Substitutions in a minibinder against HypA

The target is the hydrogenase maturation factor HypA from Actinomycetes.

Target sequence: MHEVALSQQLARVVARGAAGREVLSVQVEVGHLRQVVPEALRFAWSAVRKNTLQGPAELHITEIPAVIVCQECHAQTQLGEYLDFRCGQCSSREVETISGEEFRVVSIDVTPERNH

Starting minibinder: QNFEWRAEMYRDFKRLGMSAEFFELFARYMERLFEEDPEAAERIFEVMREIVAGGGEIARLALRDFIEEKLQ

The two are predicted to dock like this:
């Protein structure tokens, strides 16, 4: 459900970028705050890419850590598995997210156009 | 209760025409995953259900590619 919908979004972006060419690989960045299970995303991708793209379209996922910055003490805190939006230094809840919400295609590798 | 997901998965795989041998490979993977990482197992099971609902040769190929990758 979550990962299938995300895979469908990825496939639409990749299909537009490929412009009919075969896709060899796809590099994506997924923020930790997206709460994606990478293995589940790859599984969903295996079905979705077969339905929408040409080529092996190998999915390479880079997980981007969740980092917050405290608005009171300015410390940066990397969030772990437990998503606790409080400064690790002063416990303030006046924080802003500076990374971890990413969900984007960084690059795709495609076959060259066959025409000369 | 653990048999509920297995029975559901068996019926789905049979509807897709997957062999009993293939079902057992997938079921063993899921059993191990439920022991090791129940949250991931639930997410993968949900993805499997959506793939199966789509049906056809794409579903068969996606399931086969997934488990073959895990057997390596």

All structures and outcomes here are computed predictions, and none has been tested by experiment.

The first variant is I51Y/L61Y. In the starting binder, I51 on helix 3 rests against target F43 and A47, and L61 on helix 4 lies against target K50. Predicted binding is far weaker, and the variant cannot be placed reliably on the target. The tyrosines may be too bulky, though either could be responsible. The starting design remains the current lead.

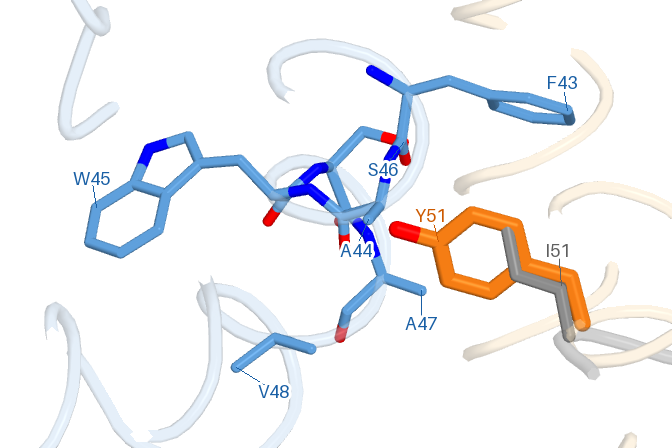
I51Y overlaid on the earlier design's pose near target F43 and A47, with the old side chain gray, the new one orange and target residues blue. Only one of the repeated predictions is pictured each time, with dashes for its possible hydrogen bonds; some don't hold up in repeat predictions, and the text doesn't count them.

L61Q/F66L changes the same leucine along with binder F66, which touches target E39 and F43 from helix 4. The pair is expected to hurt and is dropped. Q61 has no lasting contact, and L66 reaches only target F43. Binder F26 also loses target F43, although binder E39 gains target V37. Reduced nonpolar coverage is a plausible cause, but the two substitutions cannot be separated.

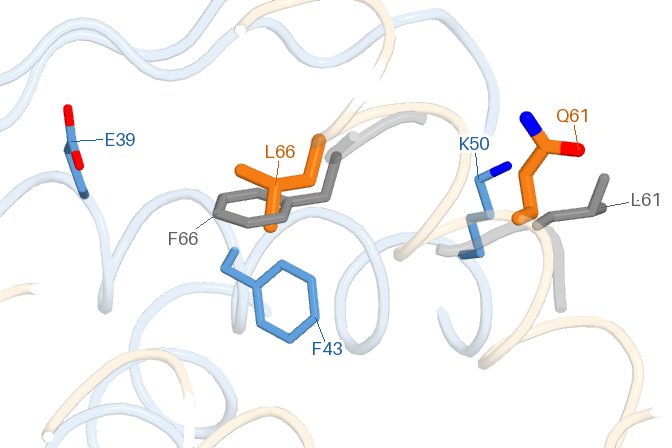
L61Q and F66L with target E39, F43 and K50.

V47S/I58E replaces binder V47, which nestles among target V4, A40, F43 and A44, and binder I58, which meets target A47, K50 and N51. The modelled interface deteriorates sharply, leaving no dependable binding geometry. Polar groups are costly to bury without partners, so either substitution may spoil a hydrophobic contact. Neither is kept.

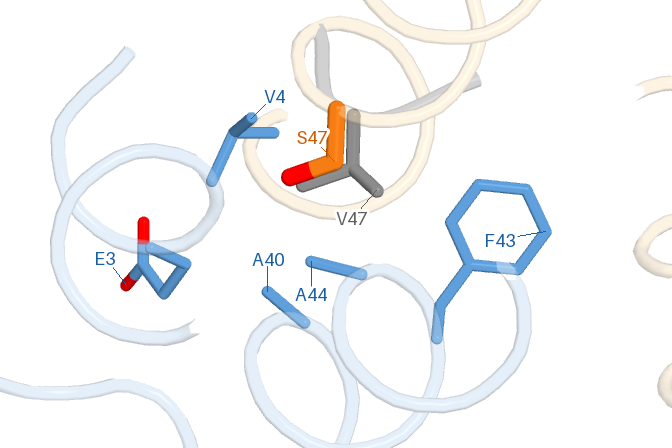
V47S with target E3, V4, A40, F43 and A44.

I44F alters a helix 3 residue that sits against target E39, A40 and F43. This variant is predicted to bind worse and is set aside. The ring touches the same residues, and contacts appear elsewhere, including a salt bridge from binder D65 to target R49. However, binder F26 and V47 both lose target F43, and V47 also loses target V4. The larger side chain probably displaces its neighbours.

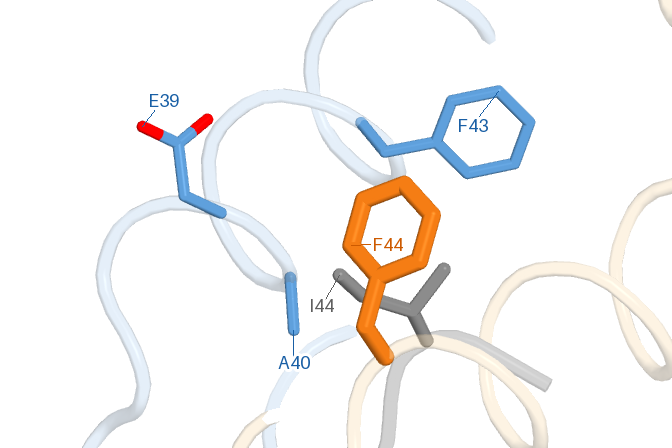
I44F with target E39, A40 and F43.

I51M changes only the isoleucine that lies on target F43 and A47. Predicted binding is much weaker, and no trustworthy placement emerges, so the current lead stands. Methionine is hydrophobic too, but longer and more flexible, which suggests that the site needs a compact, branched shape. That would also fit the earlier result with tyrosine.

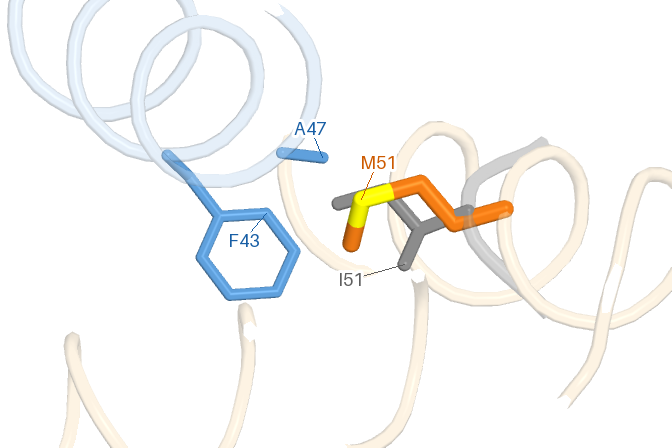
I51M with target F43 and A47.

In E36R/M48F, binder E36 on helix 2 starts with no stable target contact, while M48 on helix 3 touches target F43. The modelled interface improves, and this variant becomes the current lead. F48 keeps the contact with target F43, R36 grazes target E39, and binder D65 gains a salt bridge to target R49. Aromatic packing may help, as may a positive charge near the target glutamate, but neither substitution is tested alone.

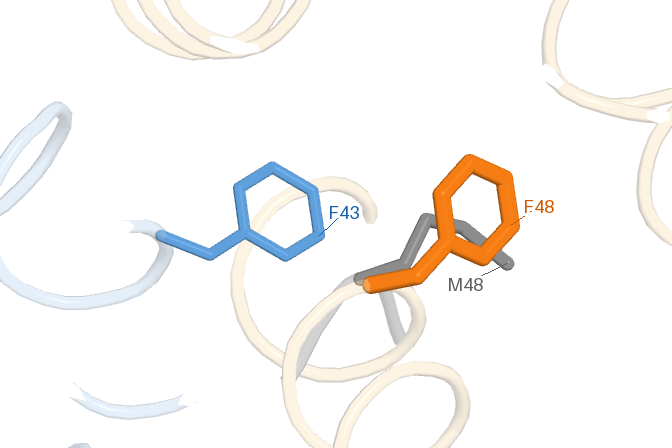
M48F beside target F43.

I44F is now made in this new background, again replacing the isoleucine against target E39, A40 and F43. It is expected to hurt badly and is discarded. F44 retains those neighbours, but binder F26 loses target F43 and binder V47 loses target A40. Crowding again seems likely: a residue can preserve its own contacts while disturbing others.

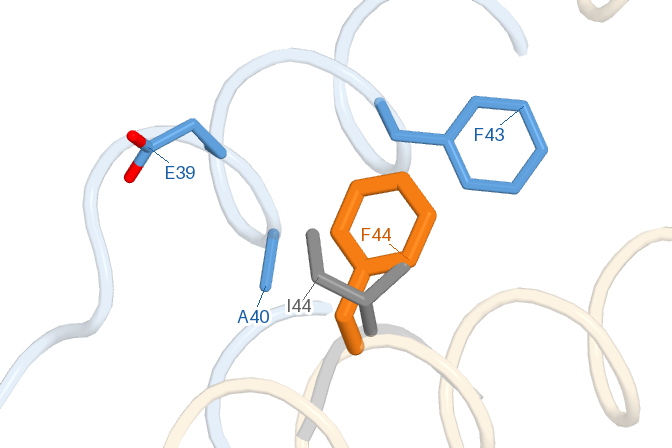
I44F beside target E39, A40 and F43.

L61E puts an acid in place of the leucine lying along target K50. Predicted binding is about the same, so leucine stays. E61 still touches the lysine but forms no salt bridge with it. Opposite charges placed side by side do not necessarily pair.

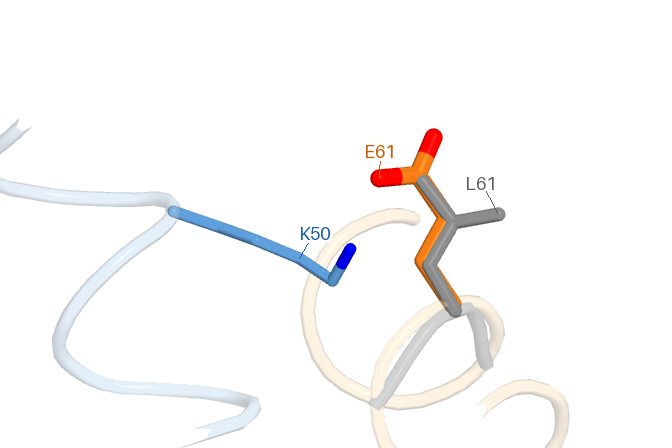
L61E beside target K50.

K70R exchanges a helix 4 lysine that both touches target E39 and forms a salt bridge with it. The modelled interface is essentially unchanged, and lysine is retained. Arginine makes the same interactions, so either positive side chain appears to serve.

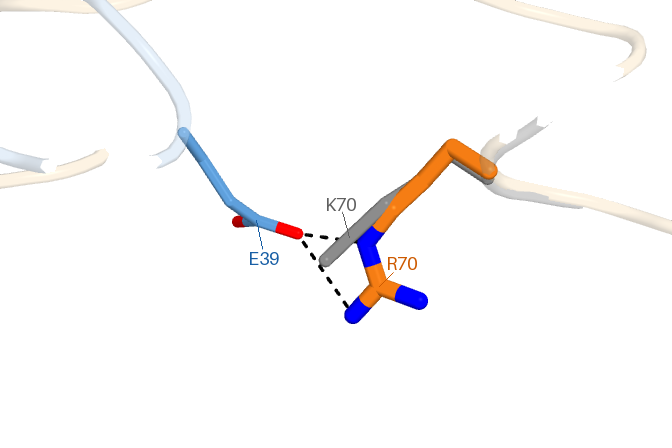
K70R beside target E39.

L63I alters a helix 4 residue in contact with target F43. The variant is predicted to bind better and takes over as the current lead. I63 touches that same ring, so the contacts alone do not explain the gain. Branching closer to the backbone may give a snugger fit.

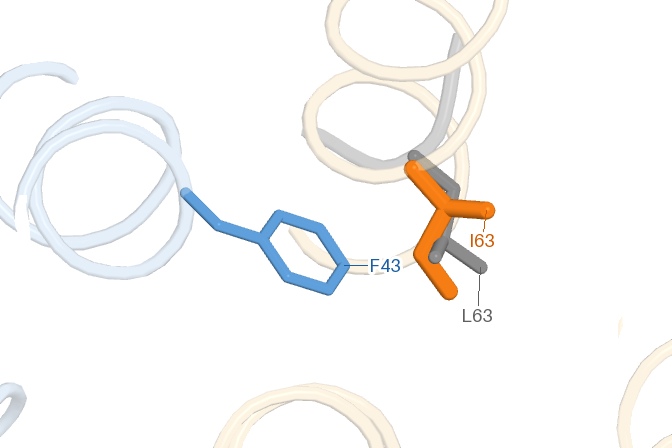
L63I beside target F43.

E39Y changes the binder's own E39, a helix 3 residue with no consistent target contact. Predicted binding is stronger, and the substitution joins the current lead. Y39 settles against target V37, while binder R43 gives up its hydrogen bond to the backbone of target Q35. Covering the nonpolar valine with a ring probably outweighs that loss.

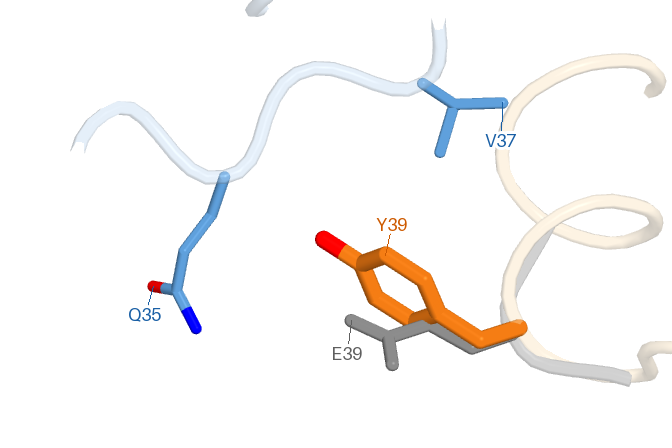
E39Y with target Q35 and V37.

I44F is next made with Y39 and I63 present, where the isoleucine still meets target E39, A40 and F43. The modelled interface deteriorates greatly, and I44 stays. The ring keeps those partners, and salt bridges form from binder R36 to target E39 and from binder E69 to target R49. Yet binder V47 loses target F43, and target E39 loses its hydrogen bond with binder Y29 and its salt bridge with binder K70. In every background, the extra bulk seems to unsettle nearby packing.

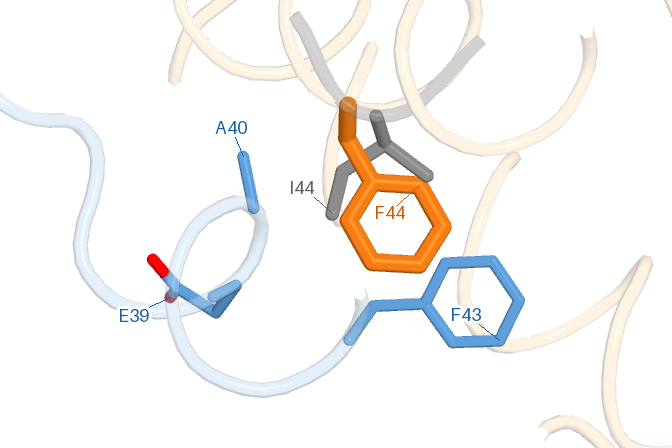
I44F shown with target E39, A40 and F43.

K70R, applied to the current lead, again replaces the lysine paired with target E39. Predicted binding hardly moves, and the substitution is not adopted. R70 preserves the salt bridge but also approaches target R42, whose like charge may offset any benefit.

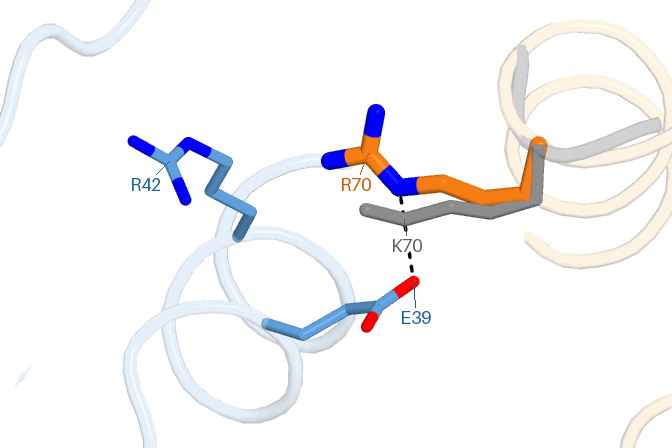
K70R with target E39 and R42.

F26M replaces a helix 2 ring that leans on target F43. It is expected neither to help nor to hurt, so F26 remains. Methionine only brushes the target ring, which suggests that close contact here is dispensable. Its loss in earlier variants may therefore not be what weakens their predicted binding.

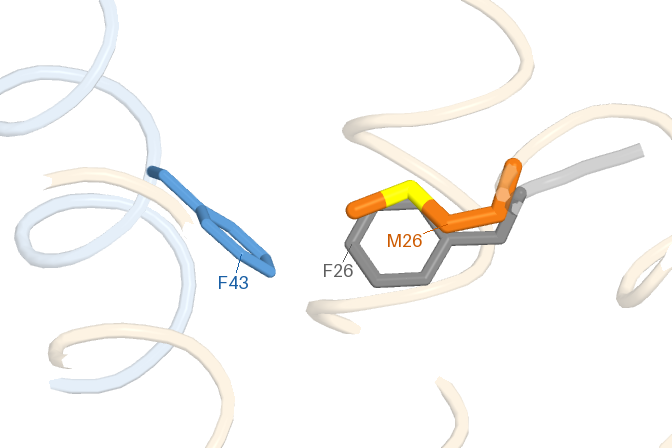
F26M beside target F43.

D12N/F26M combines that substitution next to target F43 with one at binder D12, a helix 1 residue lacking any persistent target contact. The variant is predicted to bind about as well as the current lead, which stays. N12 likewise finds no steady partner and M26 again skims target F43, so the charge at position 12 seems to matter little.

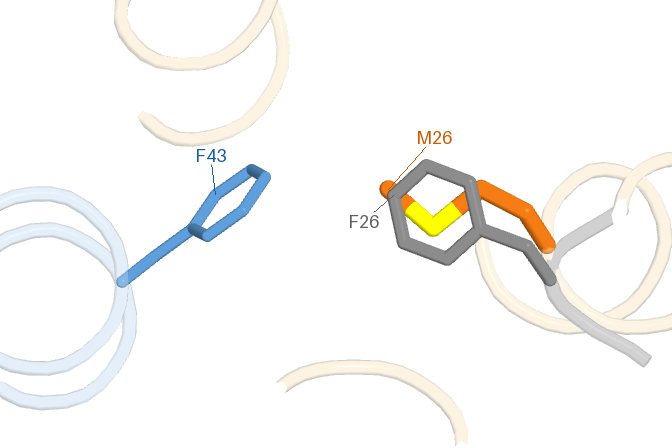
F26M shown with target F43.

L61K places a positive charge where leucine touches target K50. Predicted binding stays level, and the substitution is not kept. K61 still lies against the target lysine, and binder Y39 gains a hydrogen bond to the backbone of target Q35. The lysines may touch through their carbon chains while holding their charges apart.

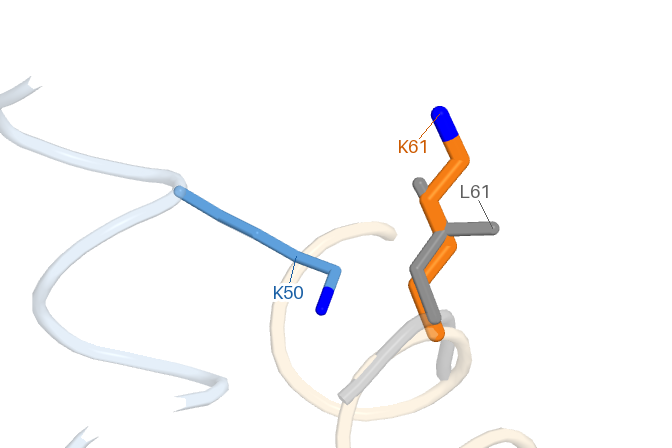
L61K beside target K50.

L61E gives the opposite charge to the same neighbour of target K50. The modelled interface is neither better nor worse, and leucine remains. E61 maintains the contact, and binder Y39 again bonds to the backbone of target Q35. Since either charge is tolerated, this position is probably partly exposed to water. That hints, without proving it, that F66L drives the earlier loss with L61Q/F66L.

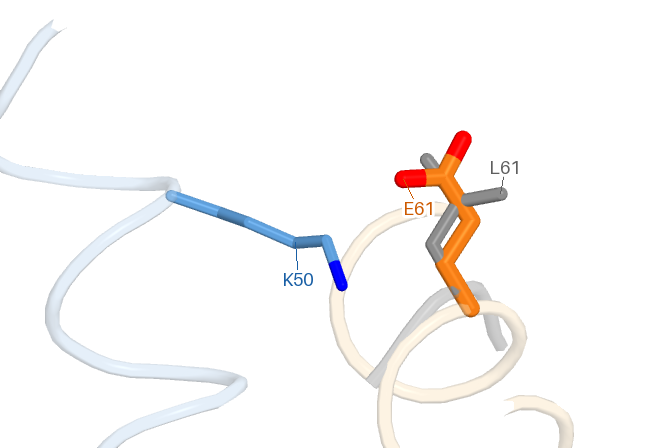
L61E shown with target K50.

The best design overall carries E36R/E39Y/M48F/L63I. It is predicted to bind far better than the starting minibinder, and its interface is modelled with confidence.

Final sequence: QNFEWRAEMYRDFKRLGMSAEFFELFARYMERLFERDPYAAERIFEVFREIVAGGGEIARLAIRDFIEEKLQ

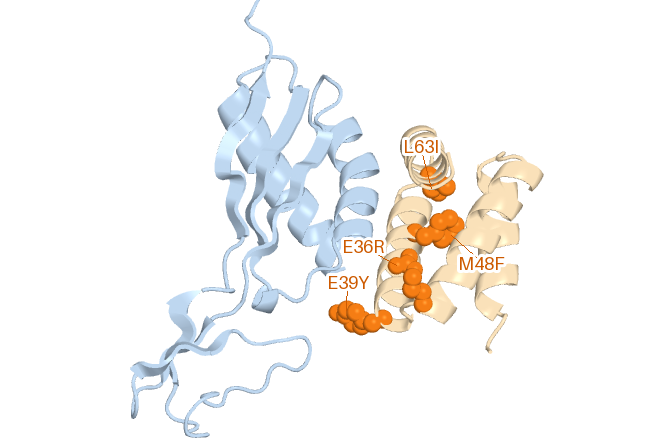
The final complex, with the target pale blue, the binder pale orange and the side chains that differ from the start as orange spheres.

The predictions favor a binder that surrounds target F43 and the nearby alanines with closely fitting hydrophobic side chains. On binder helix 3, that means branched I44, V47 and I51, with aromatic F48, whose benefit is seen only together with R36. Helix 4 contributes I58, A62 and F66, and isoleucine is preferred to leucine at position 63. Tyrosine at binder position 39 extends the nonpolar contact to target V37.

Around this core, the favored design pairs binder R43 with target E3, binder D65 with target K50, and binder Y29 and K70 with target E39. Binder position 70 also accepts arginine, 61 accepts either charge and 26 accepts methionine, all without predicted gain. The changes to avoid are phenylalanine at 44, methionine at 51, and the combinations that make core contacts bulkier, smaller or polar: I51Y/L61Y, L61Q/F66L and V47S/I58E.